# Designing a minibinder for a bacterial addiction module toxin

A protein surface that mixes charged and hydrophobic groups poses a chemical problem: a binder must cover the oily patches without stranding charges away from water. Here the target is a bacterial addiction module toxin, and the binder has 64 residues. All structures and outcomes are computed predictions, and none comes from an assay.

Target sequence: MWEVLESRLCKRQLKRAPKEVVKQYEAWKEVVQASGPRALRLIPGYRDHALKGEWKGARSSYLTKKWRVLYVVEGDRFEVLVLEVNPHDY

Starting binder: QHKYAELFKGENGEVKRRIVQHLEVMHPGDEEAFDASVEMLKDFTPEELTNLLKVLDKMAAAAQ

Folding the sequences together gives this model.
């Protein structure tokens, strides 16, 4: 029911990501497609949370300790747009 | 086991129990996040719970 759309940027990032990150991303997509983005908050390892500041309106889930998915939800359309899949080195 | 007994009774109790088993394995040691996740199951429809369990089963099988 839910669709996951991918930005051009995130597609490039996924092509260069480690295989383990790509595997975790595919599992993440399956959760969203099956049960919607709210289900991400049920899985503790994702640490899914709303972003603030200039990213207000977007959300983040961790795929590994270093890599995360940045995305927005279009609930009226049952769509999630993945903006980026990138390493978080803070 | 007594902590969530009411949640597992009624409609979809077995599905919820199996989902909770997956959550325990996925993040042992983070009880606050675990407890919050279990409470959120009350907000999901039967269809969403069934679909979530299927995905969690697939994820667990792939991890072996």
């Amino acid at each position: 029911m839910w669709e996951v759309l991918e930005s051009r940027l995130c597609k490039r990032q996924l092509k260069r990501a480690p295989k383990e990150v790509v595997k975790q991303y595919e599992a993440w997509k399956e959760v969203v497609q099956a049960s919607g983005p709210r289900a991400l908050r049920l899985i503790p390892g994702y640490r899914d949370h709303a972003l603030k500041g200039e990213w207000k309106g977007a959300r983040s889930s961790y795929l590994t300790k270093k890599w995360r998915v940045l995305y927005v939800v279009e609930g009226d359309r049952f769509e999630v747009l993945v903006l980026e899949v990138n390493p978080h080195d803070y | 086991q007594h902590k969530y007994a009411e949640l597992f009774k009624g409609e979809n109790g077995e599905v919820k129990r199996r989902i909770v088993q997956h959550l325990e394995v996925m993040h042992p040691g983070d009880e606050e996040a675990f407890d919050a996740s279990v409470e959120m199951l009350k907000d999901f429809t039967p269809e969403e719970l069934t679909n979530l369990l299927k995905v969690l089963d697939k994820m667990a099988a792939a991890a072996q």

Each mutant is compared with its parent sequence, the best design up to that point. Mutations are always in the binder.

## D43E+L52F

The starting binder has no reliable placement on the target, so its contacts are unknown. What follows from lengthening D43 in helix 2 to glutamate and making L52 in helix 3 phenylalanine?

Predicted affinity is higher, and this mutant becomes the parent sequence. E43 forms a salt bridge with target R38. F52 makes a backbone hydrogen bond to target S35 and rests against S35, A39, L42 and I43. The longer acid may reach arginine more easily, though neither mutation is tested alone here.

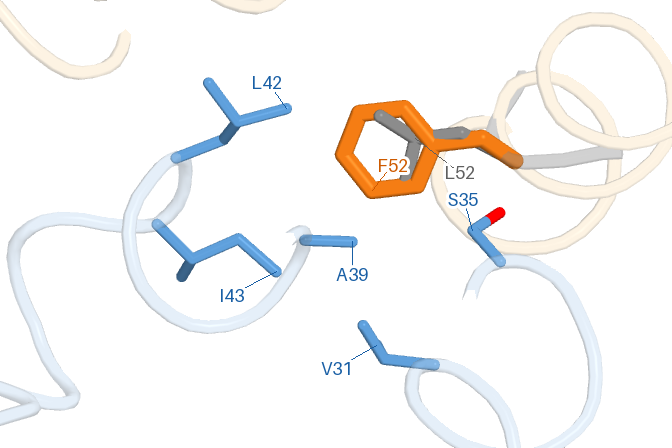
L52F, with the old side chain gray, the new one orange, and target V31, S35, A39, L42 and I43 blue. Only one of the repeated predictions is pictured each time, with dashes for its possible hydrogen bonds; some don't hold up in repeat predictions, and the text doesn't count them.

## M40G+L56R

Binder M40 lies against target R41 and L42, while L56 grazes target I43. How do glycine and arginine fare in their places?

Predicted affinity is far lower, and no dependable binding arrangement emerges. Glycine probably removes useful packing, while arginine may bring charge too near a hydrophobic patch.

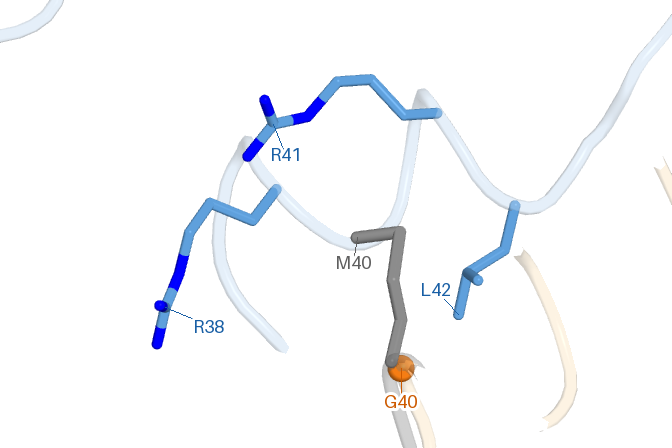
M40G, overlaid on the parent's pose, beside target R38, R41 and L42.

## L56M+K58R

L56 brushes target I43, and K58 both leans on target E30 and pairs with its charge. Do these conservative replacements matter?

The mutant has lower predicted affinity. R58 keeps the salt bridge without the packing, and M56 finds no lasting contact. Binder L41 and F52 gain contacts with target L42 and V31, respectively, but binder M26 loses target P44. Shape may matter here as well as chemical class.

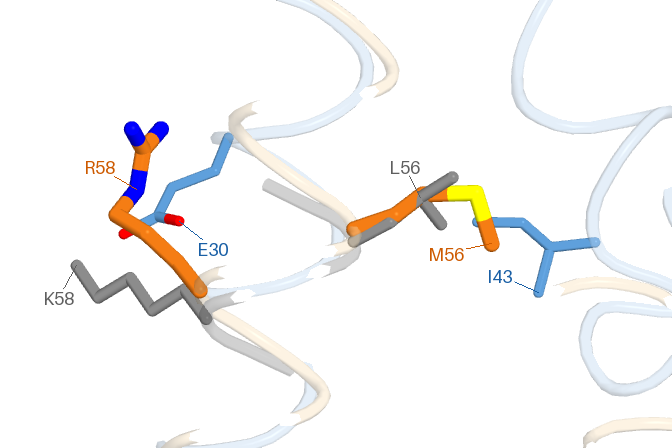
L56M+K58R near target E30 and I43.

## L23N+N51M

L23 in helix 1 only just reaches target L42, and N51 in helix 3 sits against target A34. What if the first turns polar and the second hydrophobic?

Predicted affinity drops sharply, and the binder's placement becomes uncertain. Asparagine might weaken the binder's core, or methionine might fit poorly beside target A34.

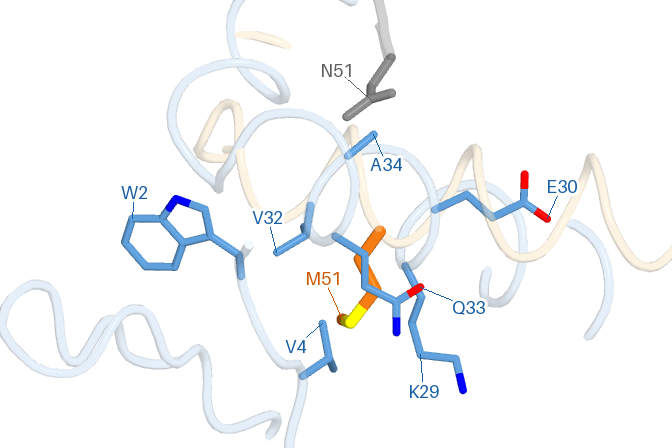
N51M, overlaid on the parent's pose, near target residues including W2, E30, Q33 and A34.

## E43P+E48L

E43 pairs with target R38, while E48 touches target S35 and makes a backbone hydrogen bond to it. What happens with proline and leucine instead?

The result is much lower predicted affinity, with no well-defined complex. Both mutations remove negative charge near target R38, and proline may also distort helix 2.

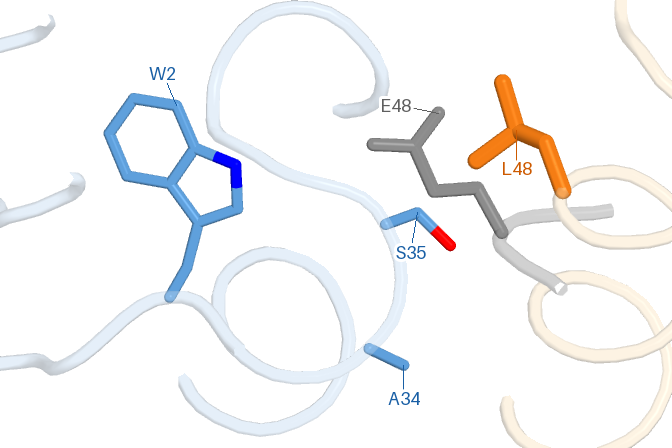
E48L beside target W2, A34 and S35.

## E24R+E31Q

Neither E24 in helix 1 nor E31 in helix 2 touches the target consistently. Does replacing them with arginine and glutamine make a difference?

Predicted affinity is higher, and both mutations are carried forward. The new residues also lack steady target contacts, so the interface does not explain the gain. A change in the binder's charge balance is one possibility.

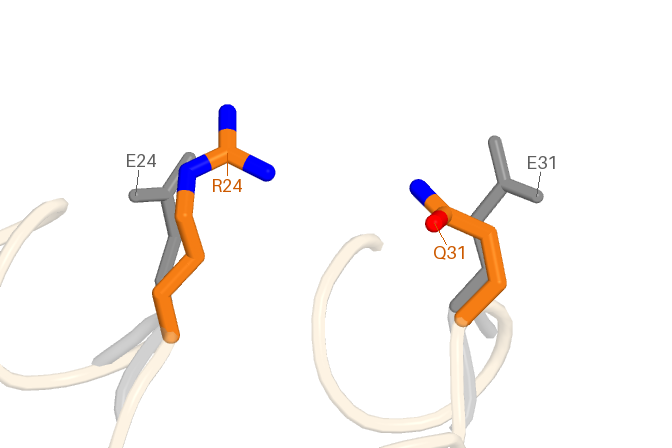
E24R+E31Q, with no target residue near enough to draw.

## F52L+K54P

F52 touches target S35, A39, L42 and I43, with a backbone hydrogen bond to S35, whereas K54 has no regular target partner. What comes of restoring leucine and putting proline in helix 3?

Predicted affinity is far higher, making this the new parent sequence. L52 touches only target S35, and P54 makes no steady contact. Elsewhere, binder E43 gains a salt bridge to target R41, E48 gains one to target R38, and L41 meets target L42. The smaller side chain, a proline-induced bend, or both may let the binder seat differently.

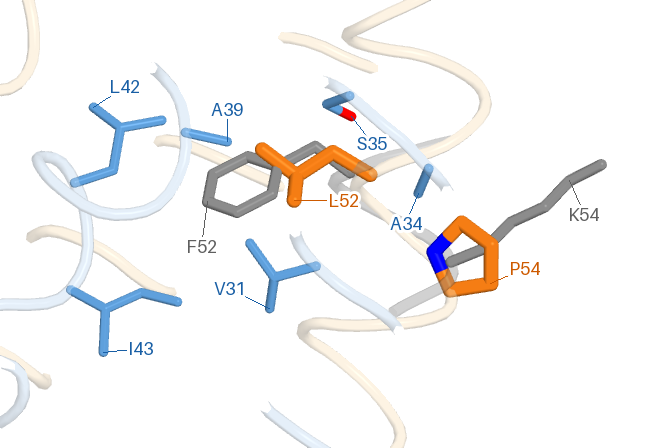
F52L+K54P with target V31, A34, S35, A39, L42 and I43.

## F44Y+L52M

Loop residue F44 nestles against target R38, A39 and L42, and L52 contacts target S35. How does the interface respond to an added hydroxyl and a flexible methionine?

Predicted affinity falls a long way, and the binder cannot be placed reliably. Tyrosine's hydroxyl may be crowded or lack a partner, although methionine could also contribute.

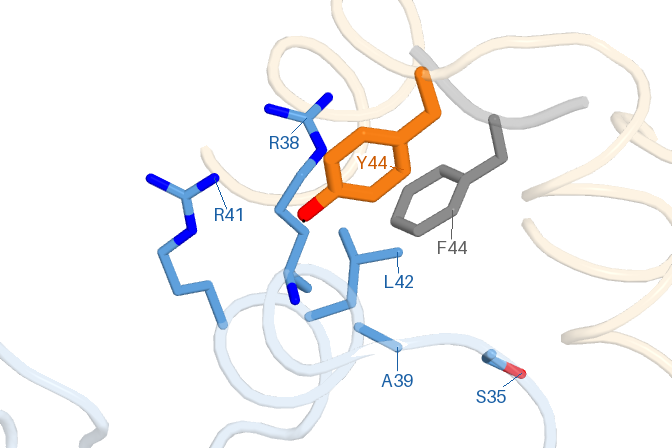
F44Y among target S35, R38, A39, R41 and L42.

## Q21R+M26L

In helix 1, Q21 has no persistent target contact, while M26 spans target I43 and P44. What do arginine and leucine do here?

They lower predicted affinity. R21 finds no steady partner, and L26 reaches only target P44. The bridge from binder E43 to target R41 disappears, as does the hydrogen bond from binder N51 to the target A34 backbone. Branched leucine may lack methionine's reach.

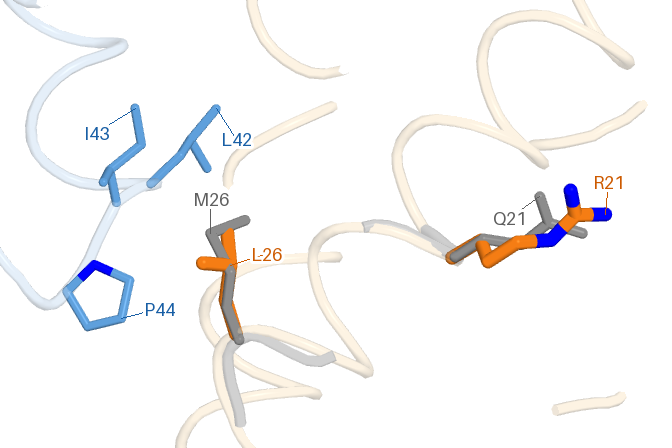
Q21R+M26L with target L42, I43 and P44.

## F44V+K58D

F44 covers target R38, A39 and L42, and K58 pairs with target E30. What is the effect of shrinking the first and reversing the second's charge?

This mutant's predicted affinity is far lower, with no convincing docked structure. Valine probably leaves the ring's space unfilled, and aspartate may repel target E30.

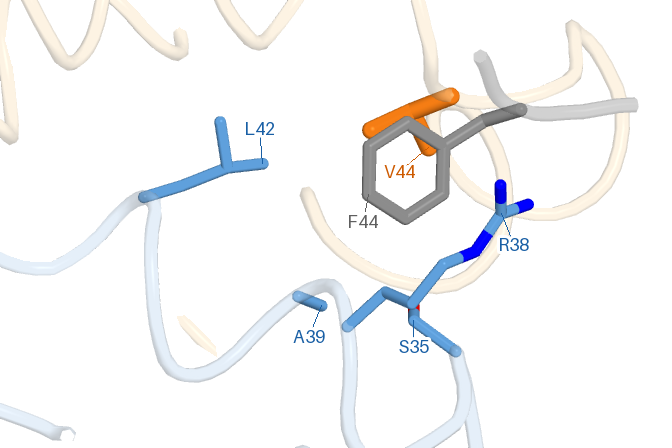
F44V beside target S35, R38, A39 and L42.

## M40G+L56F

M40 rests on target R41 and L42, and L56 now sits against target I43. What if the first loses its side chain while the second becomes aromatic?

Predicted affinity is much lower. F56 still touches target I43 and binder F44 gains target S35, but G40 has no stable contact. Binder E43 loses its bridge to target R41, and N51 its hydrogen bond to target A34. Both M40G mutants fare badly, suggesting that methionine matters, though each also changes position 56.

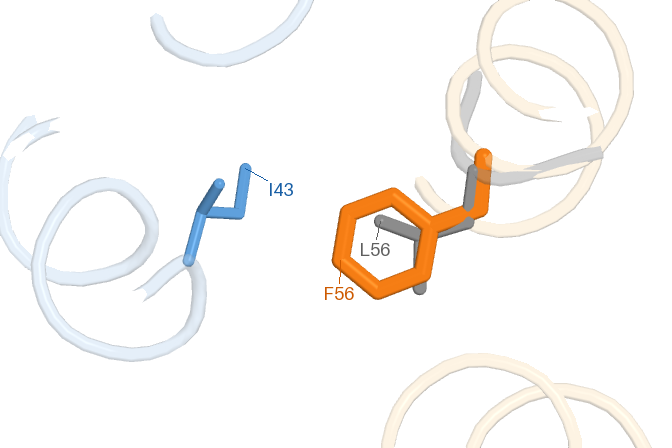
L56F next to target I43.

## E48V+K58Q

E48 engages target S35 and bridges to target R38, while K58 bridges to target E30. How do uncharged valine and glutamine compare?

They give far lower predicted affinity. V48 retains only packing against target S35, Q58 has no consistent partner, and binder N51 loses its hydrogen bond to target A34. The missing charge pairs are a likely cause.

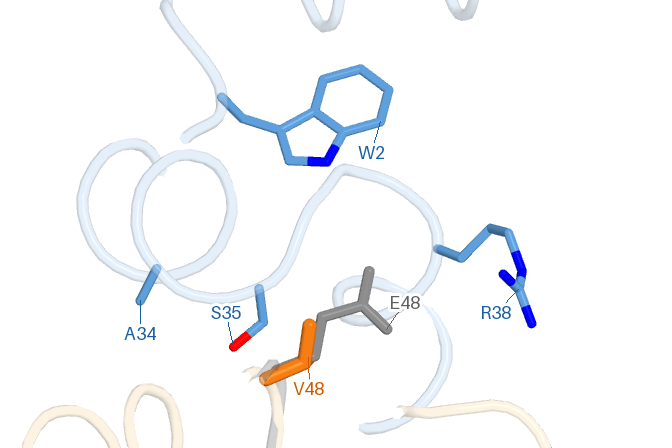
E48V near target W2, A34, S35 and R38.

## L56Y+M59I

L56 and M59 both press against target I43. What happens when they become tyrosine and isoleucine?

Predicted affinity declines steeply, leaving no trustworthy pose. The bulky phenol may crowd this hydrophobic patch, and isoleucine, branched near the backbone, may adapt less readily than methionine.

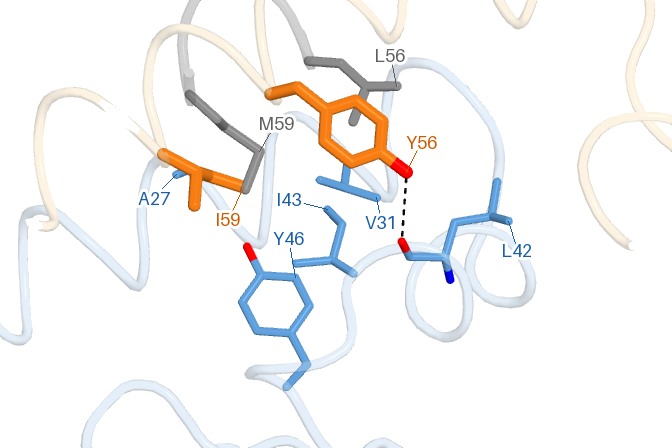
L56Y+M59I with target A27, V31, L42, I43 and Y46.

## H27V+L41V

Loop residue H27 touches target P44, and L41 in helix 2 touches target L42. What does valine at both positions bring?

Predicted affinity is lower, although both contacts survive. Binder S37 gains a hydrogen bond to the target L42 backbone, while L52 and M59 reach target V31 and A27, respectively. However, binder E43 loses its bridges to target R38 and R41, and E48 its packing against target S35. These losses seem to outweigh the gains.

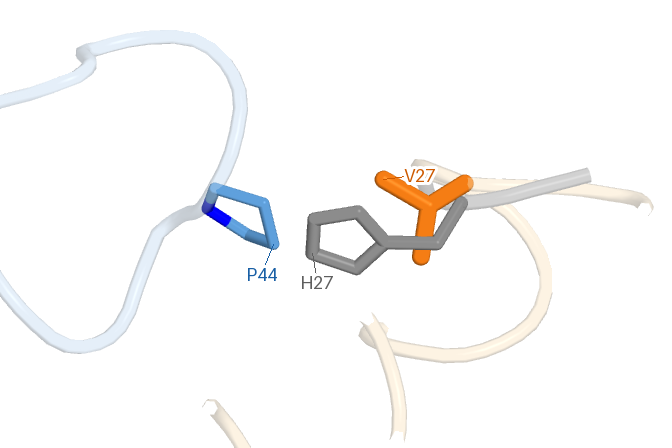
H27V beside target P44, with the parent overlaid on the mutant's pose.

## E48V+K58R

E48 contacts target S35 and R38, and K58 lies along target E30. How does valine fare at 48 when position 58 stays positive?

Predicted affinity ends up far lower. V48 keeps the packing and backbone hydrogen bond with target S35, and R58 bridges to target E30 without packing against it. Valine cannot pair with target R38, and the binder also loses E43's bridge to target R41 and N51's hydrogen bond to target A34. The acid at 48 may support this wider polar network, though its role is not isolated.

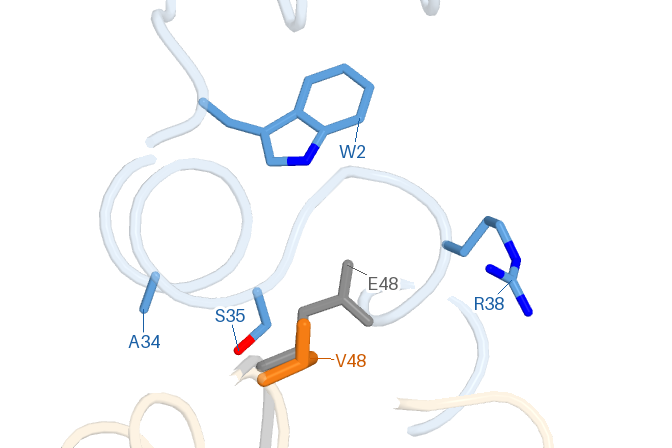
E48V with target W2, A34, S35 and R38.

## K58R+M59Y

K58 packs and pairs with target E30, while M59 meets target I43. What results from the larger arginine and tyrosine?

The pair yields much lower predicted affinity. R58 retains only the salt bridge, and Y59 makes no sustained contact. Lost packing along helix 3 is a plausible reason.

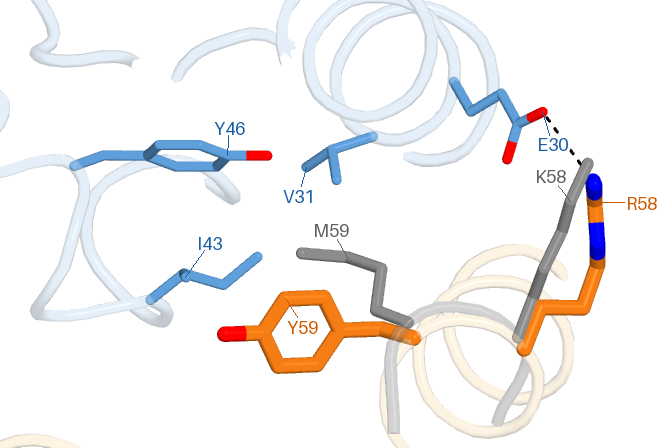
K58R+M59Y near target E30, V31, I43 and Y46.

## The final design and what this target favors

The best design is the mutant made by F52L+K54P. Because position 52 returns to leucine, it differs from the start by E24R+E31Q+D43E+K54P. Its predicted affinity is far higher than the starting binder's, and its interface is modelled with confidence.

Final binder: QHKYAELFKGENGEVKRRIVQHLRVMHPGDQEAFDASVEMLKEFTPEELTNLLPVLDKMAAAAQ

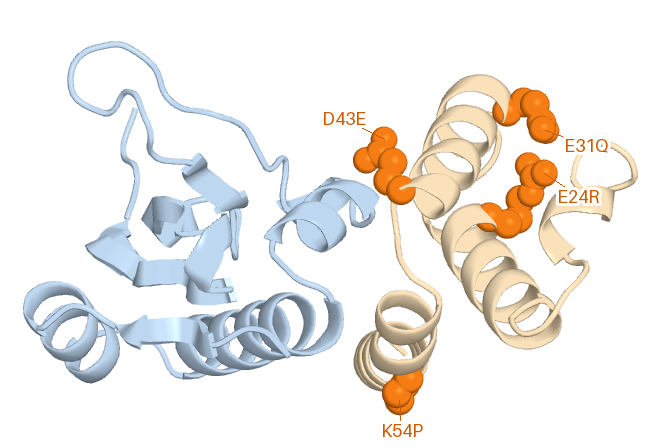
The final complex, with the target pale blue, the binder pale orange, and side chains that differ from the start as orange spheres.

The predictions favor a binder that covers target L42, I43 and P44 with well-fitted, mostly hydrophobic side chains. Binder M40, L41 and F44 gather around target L42, binder M26, L56 and M59 meet target I43, and binder M26 and H27 cover target P44. Binder L52 rests on target S35, and V55 on target E30 and V31.

Around this packing, they favor complementary polar groups: glutamate at binder 43 for target R38 and R41, glutamate at 48 for target R38 and S35, asparagine at 51 for the target A34 backbone, and lysine at 58 for target E30. Binder R24, Q31 and P54 are worth retaining, although they make no steady target contact.

Since the mutations come in pairs, individual preferences remain inferences. The predictions argue against removing the interface charges, shrinking binder M40 or F44, or placing aromatic rings at binder 56 and 59. Even conservative changes such as K58R, M26L and F44Y appear only in mutants with lower predicted affinity.